Interviewer: How does a small protein cover a mostly helical surface where tyrosines and aliphatic side chains lie among charged groups? That is the problem posed by cytochrome b-c1 complex subunit 7 from Dermatophagoides pteronyssinus.

The target sequence: MVHLTKTLRFINNPGFRKFYYGLQGYNKYGLYYDDFYDYTDPAHLEAVRRLPPDLYDQHTYRVIRASQLEITKQFLPKEQWPSYEEDMDKGRFLTPYLDEVMKEKKEKEEWVNFLSKD

The starting 94-residue minibinder: SESIDQLIDRYIDLVENKGFDPRDPEALRELQEIYRGFKRLFGGGPSDREILIAQLLHLLIVAAKDGAFGPLEEAALNVLVEVLRAYRAERAAQ

Predicted starting complex, target first:
Amino acid sequence: MVHLTKTLRFINNPGFRKFYYGLQGYNKYGLYYDDFYDYTDPAHLEAVRRLPPDLYDQHTYRVIRASQLEITKQFLPKEQWPSYEEDMDKGRFLTPYLDEVMKEKKEKEEWVNFLSKD
Amino acid sequence: SESIDQLIDRYIDLVENKGFDPRDPEALRELQEIYRGFKRLFGGGPSDREILIAQLLHLLIVAAKDGAFGPLEEAALNVLVEVLRAYRAERAAQ
């Protein structure tokens, strides 16, 4: 089980979050947190579409590599595992674009609501 | 409606029997239909493996549409066959 549970995200103790990151184990396949974006959500898909080509290509490579490792029942060499600190930085590569999409969605909804009141 | 096993069979047939040509519009349409089927059946709480299956399908579709289907995408195409076989075997063991 490599997917982060959303319930545990409300626990903001940094020591616990780093410990839990080690338990989840997705970094052993070289994956970042944002590699598990919600493919059913149009906002996430739009955020992925906005990714710079180099970030999108790196994401694509990580997913392919992880899938291959999983099939062969192998992990990356330990020195290649993303650290918790790396995951909190580079591993949140989608967040700025998702924030942008969500801001635009909120602004559009507020504008539509304003117009419909008249 | 189509089962997960039927969708797996369609994907494997597309890749291993027909030979997936990313420039063939019929092949791309088939892949898109398979992708939509998996998204519907995985639902709102997919497992980690189901997420990766969906993401592999999505990246193959995007690469085919963009004309950017290279050796890595060929590898992903074939790895996904093995991922789907493992997924089916695990489901059958429950």

Designer: It has to bury nonpolar surface without stranding polar groups. All structures and binding outcomes here are computed estimates, and none has been measured.

Interviewer: Would the binder changes Lys39Val, Leu59Ile and Val79Thr leave binding unaffected?

Designer: The start has no reliable pose to read contacts from, but predicted binding rises greatly, making this mutant the running best. Val39 in helix 2 meets target Tyr39. Ile59 in helix 3 nestles among target Tyr56, His59, Thr60 and Val63, while Thr79 in helix 4 touches target Ile64 and hydrogen-bonds to Gln68. Any of the three may help seat the binder.

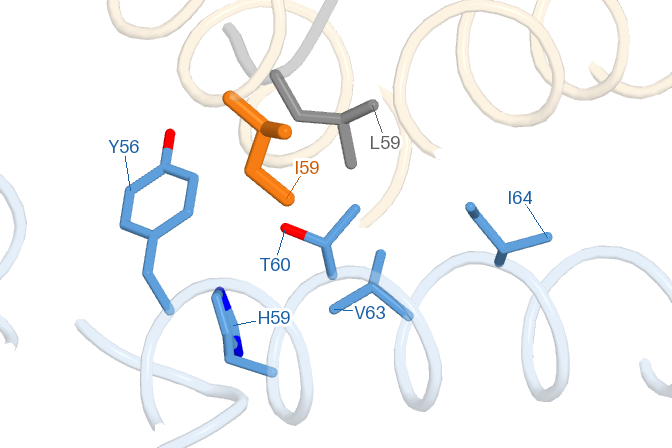
Leu59Ile beside target Tyr56, His59, Thr60 and Val63, with the old side chain gray, the new one orange and target residues blue. These views use one predicted model apiece and draw its polar contacts as dashes; the discussion ignores those that don't recur across predictions.

Interviewer: Binder Leu52 grazes target Val63 and Ser67, and Ala63 grazes target Tyr56. Any benefit from Leu52Thr with Ala63Trp?

Designer: None. They are a large predicted liability, leaving no dependable pose. Tryptophan may be too bulky, or threonine may weaken helix 3.

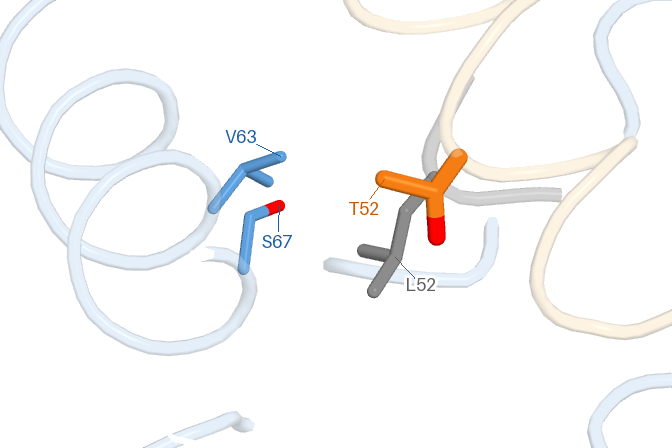
Leu52Thr with target Val63 and Ser67.

Interviewer: In helix 4, Thr79 bonds to target Gln68, Glu82 brushes target Ile71, and Glu90 pairs with target Lys73. Would Thr79Val, Glu82Leu and Glu90Asp make a stronger or weaker binder?

Designer: Weaker, as modelled. Val79 touches Gln68 but lacks the hydroxyl to bond with it, the shorter Asp90 loses the salt bridge, and Leu82 still only brushes Ile71. Either polar loss could be responsible.

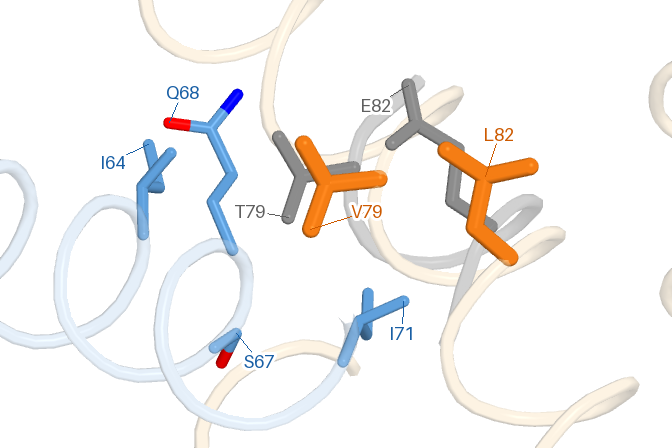
Thr79Val and Glu82Leu with target Ile64, Gln68 and Ile71.

Interviewer: In helix 3, Gln55 bonds to the target backbone at Asp35 and Tyr37, while His58 bonds to target Tyr37 and touches Leu45 and Val48. Would Gln55Thr with His58Arg leave binding unaffected?

Designer: No, predicted binding drops. Thr55 rests against target Val63, and Arg58 against target Tyr37 and Tyr39. Neither keeps the old hydrogen bonds, which may explain the cost.

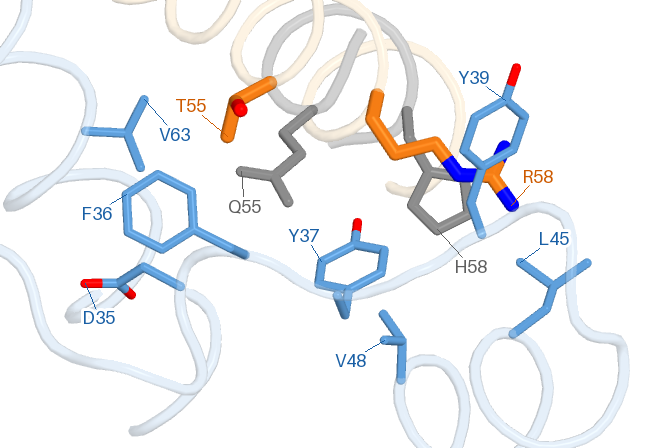
Gln55Thr and His58Arg with target Asp35, Tyr37, Tyr39 and Val63.

Interviewer: Binder Phe42 skims target Tyr39, Leu56 covers target Val63, and Val62 meets target Arg49 and Tyr56. Any benefit from Phe42Tyr, Leu56Ala and Val62Glu?

Designer: None. The prediction is far worse, with no trustworthy pose. Shrinking one nonpolar contact and putting a charge on another are both plausible causes.

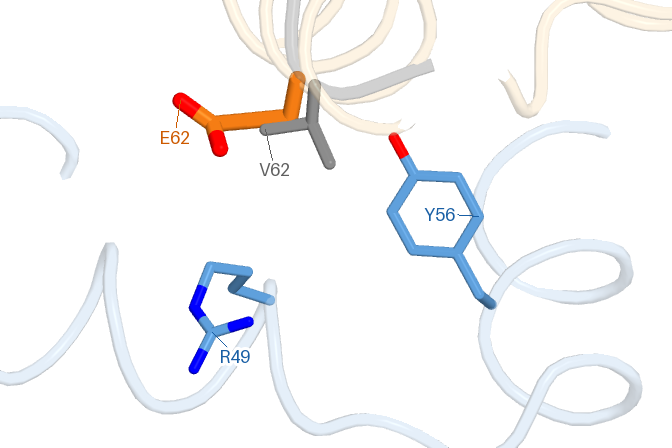
Val62Glu with target Arg49 and Tyr56.

Interviewer: Binder Ala63 and Asp66 scarcely reach target Tyr56 and Arg49, respectively. Stronger or weaker with Ala63Lys and Asp66Arg?

Designer: Stronger, by prediction, and both join the running best. Lys63 lies along target Tyr56 and forms a salt bridge with Asp57. Arg66 also meets Tyr56 and bonds to the target backbone at Arg49 and Leu51. The longer side chains seem to bring polar partners within reach.

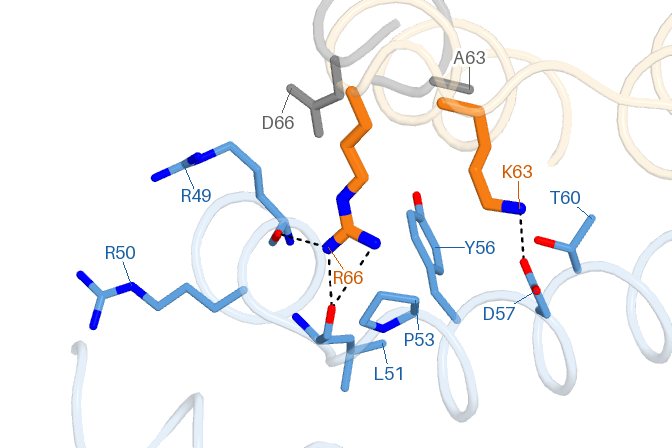
Ala63Lys and Asp66Arg with target Arg49, Leu51, Tyr56 and Asp57.

Interviewer: The binder's own Arg49 pairs with target Glu70, and Val83 touches target Ile71. Would Arg49Tyr with Val83Trp leave binding unaffected?

Designer: No, computed binding drops sharply. Tyr49 finds no lasting partner, Trp83 meets target Ser67 and bonds to Glu70, and the binder shifts position. The lost salt bridge or the added bulk could be at fault.

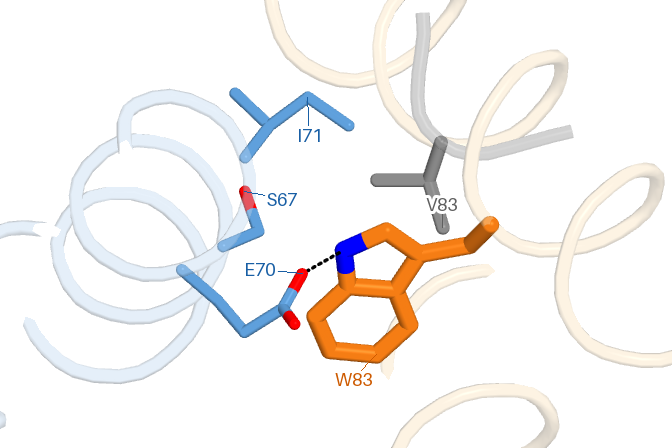
Val83Trp with target Ser67, Glu70 and Ile71.

Interviewer: Binder Arg66 bonds to the target backbone and leans on target Tyr56. Any benefit from Arg66Leu?

Designer: No predicted benefit and no harm, so arginine stays. Leu66 gives up those contacts and just grazes target Arg49. That suggests the earlier gain owes more to Lys63, or to removing Asp66, than to arginine's bonds.

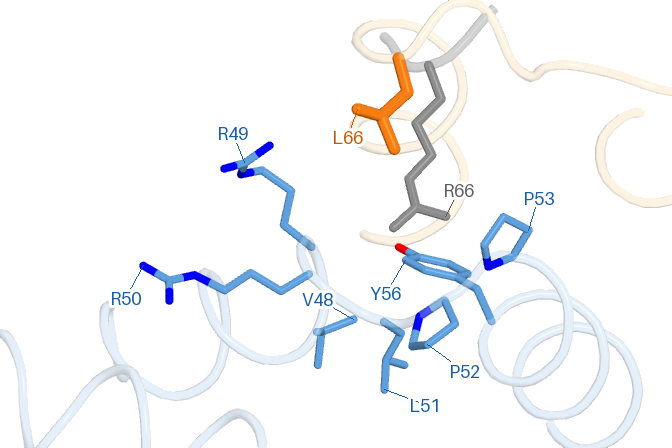
Arg66Leu with target Arg49, Leu51 and Tyr56.

Interviewer: Pro46, in a binder loop, rests against target Tyr39. Stronger or weaker with Pro46Ala?

Designer: Neither; the prediction is comparable, and proline stays. Ala46 hardly reaches the ring, but the backbone of binder Gly43 gains a bond to it, perhaps compensating.

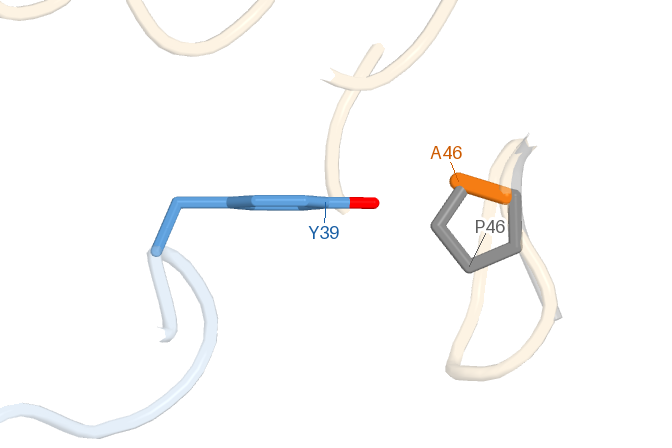
Pro46Ala with target Tyr39.

Interviewer: Binder Gln55 and His58 both hydrogen-bond to target Tyr37. Would Gln55Ser with His58Phe leave binding unaffected?

Designer: No, it is expected to drop. Ser55 bonds to target Tyr39 instead, while Phe58 touches target Tyr37, Tyr39 and Leu45 without hydrogen bonding. Again, a shorter residue at 55 beside a larger one at 58 appears to fit less well.

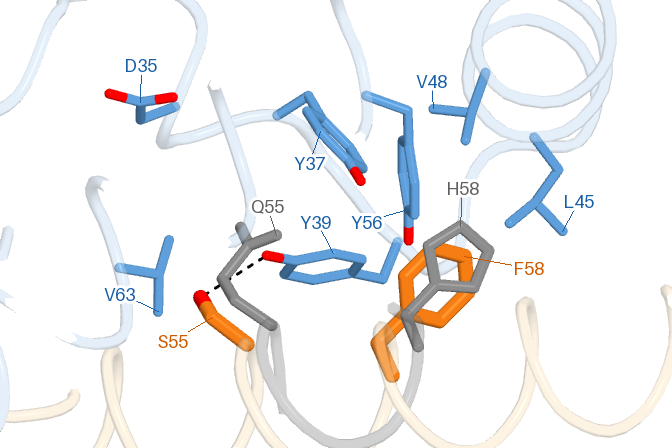
Gln55Ser and His58Phe with target Tyr37, Tyr39 and Leu45.

Interviewer: Any benefit from His58Ala alone, where the histidine touches target Tyr37, Leu45 and Val48?

Designer: No benefit, no harm in the model, and the running best stands. Ala58 touches only target Tyr39, while binder Gln55 adds a bond to the backbone of target Asp35. Histidine looks dispensable, so the paired losses probably reflect shortening 55 or crowding 58.

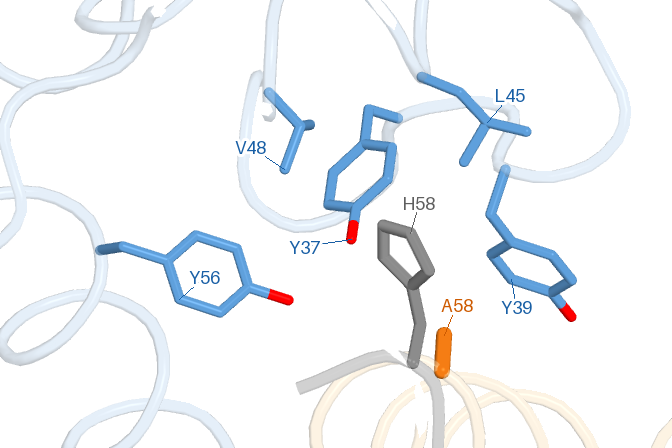
His58Ala with target Tyr37, Tyr39, Leu45 and Val48.

Interviewer: Asp48, early in helix 3, touches target Leu4 and bonds to its backbone. Stronger or weaker with Asp48Leu?

Designer: Slightly stronger, as predicted, and this becomes the running best. Leu48 settles against target Tyr29 and Phe36, and binder Ile51 also gains Phe36. Those aromatic rings probably suit leucine better than a carboxylate.

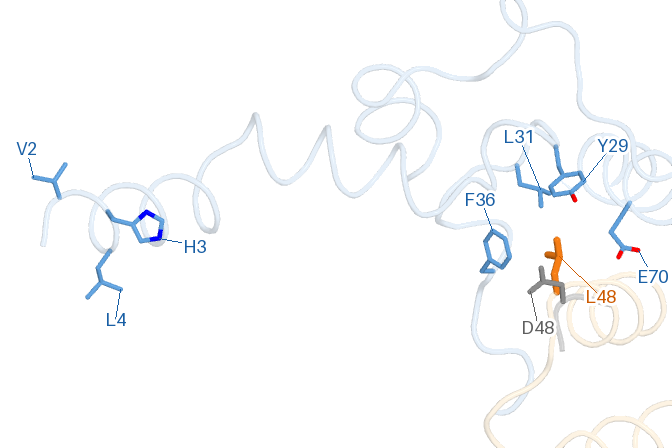
Asp48Leu with target Leu4, Tyr29 and Phe36.

Interviewer: Binder Gln55 now bonds to target Asp35, Tyr37 and His59, His58 to target Tyr37, and Arg66 to the backbone of target Val48. Would Gln55Leu, His58Gln and Arg66Ile leave binding unaffected?

Designer: Yes, essentially, by prediction, so they are not carried forward. Leu55 contacts target Phe36 and Val63, Gln58 bonds to the target backbone at Tyr37 and Tyr39, and Ile66 brushes target Arg49. Nonpolar burial at 55 and new bonds at 58 may offset the lost network.

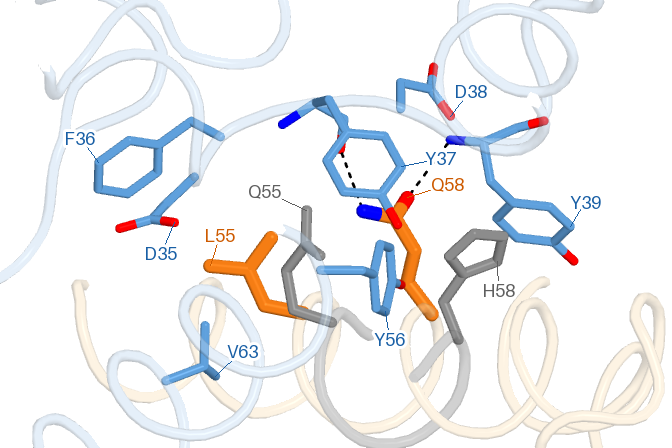
Gln55Leu and His58Gln with target Phe36, Tyr37, Tyr39 and Val63.

Interviewer: Binder Val39 and Ala54 both touch target Tyr39, while loop residue Arg23 has no regular partner. Any benefit from Arg23Asn, Val39Lys and Ala54Leu?

Designer: Neither benefit nor harm is predicted, and the running best holds. Asn23 is also unengaged, Lys39 and Leu54 both meet target Tyr39, and the lysine reaches Thr40. Since restoring lysine is tolerated here, Val39 may have mattered little in the first mutant.

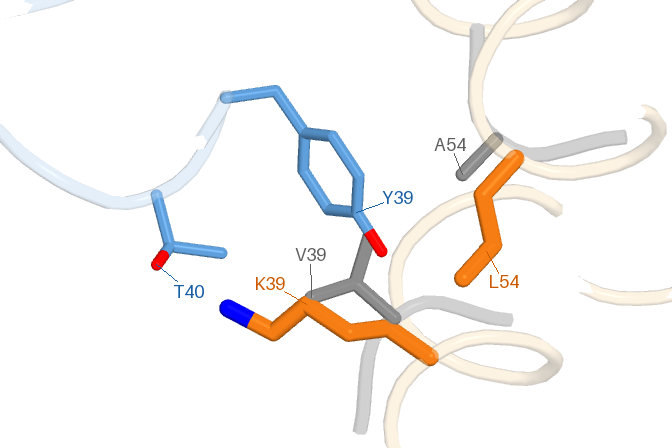
Val39Lys and Ala54Leu with target Tyr39 and Thr40.

Interviewer: Binder Leu48 touches target Tyr29 and Phe36, Arg49 pairs with target Glu70, and Ala76 meets target Ile64. Stronger or weaker with Leu48Ile, Arg49Asn and Ala76Tyr?

Designer: Far weaker, as computed. Ile48 keeps only Phe36, Asn49 trades the salt bridge for a hydrogen bond, and Tyr76 spreads over target Thr60 and Ile64. Both mutants that remove binder Arg49 fare badly, but both also add a large ring to helix 4, so the cause stays open.

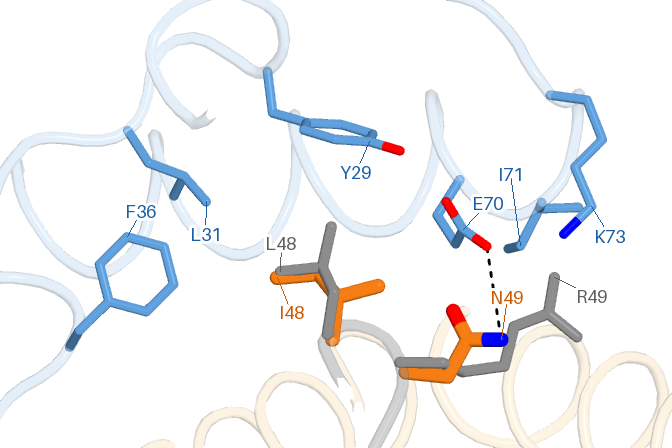
Leu48Ile and Arg49Asn with target Tyr29, Phe36 and Glu70.

Interviewer: Which design ranks highest overall?

Designer: The one carrying Lys39Val, Asp48Leu, Leu59Ile, Ala63Lys, Asp66Arg and Val79Thr. It is predicted to bind far better than the start, with a confidently modelled interface.

Its sequence: SESIDQLIDRYIDLVENKGFDPRDPEALRELQEIYRGFVRLFGGGPSLREILIAQLLHILIVKAKRGAFGPLEEAALNTLVEVLRAYRAERAAQ

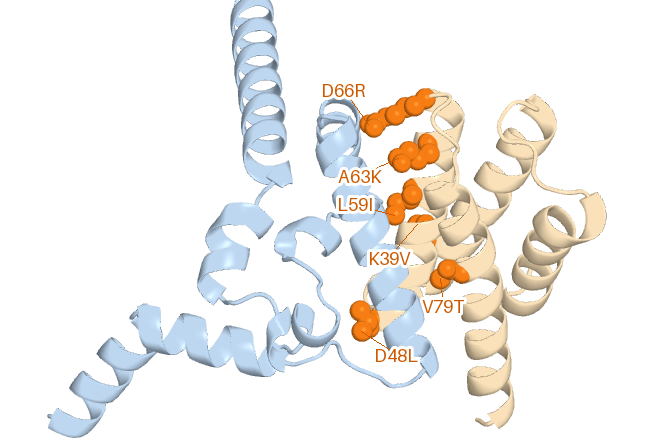
The final complex, with the target pale blue, the binder pale orange and side chains that differ from the start as orange spheres.

Interviewer: So what does this target want from a binder?

Designer: The predictions favor an aliphatic face on helix 3, with Leu48 against target Tyr29 and Phe36, Leu52 against target Ala66, and Leu56, Ile59 and Val62 across the patch around target Tyr56 and Val63. Helix 4 adds compact Ala76 and Val83 against target Ile64 and Ile71.

Around that face they favor matched polar partners: Arg49 for target Glu70, Lys63 for target Asp57 and Thr79 for target Gln68, though none is tested alone. Gln55 bonds to the target backbone around Tyr37, with leucine tolerated in a mutant that also carries Gln58. Binder positions 39, 46, 54 and 66 look more permissive, and 58 accepts alanine.

The modelled losses, all from combined changes, argue against short polar residues at 52 and 55, shrinking 56, a charge at 62, removing the charge at 49, and large aromatic rings at 63, 76 or 83.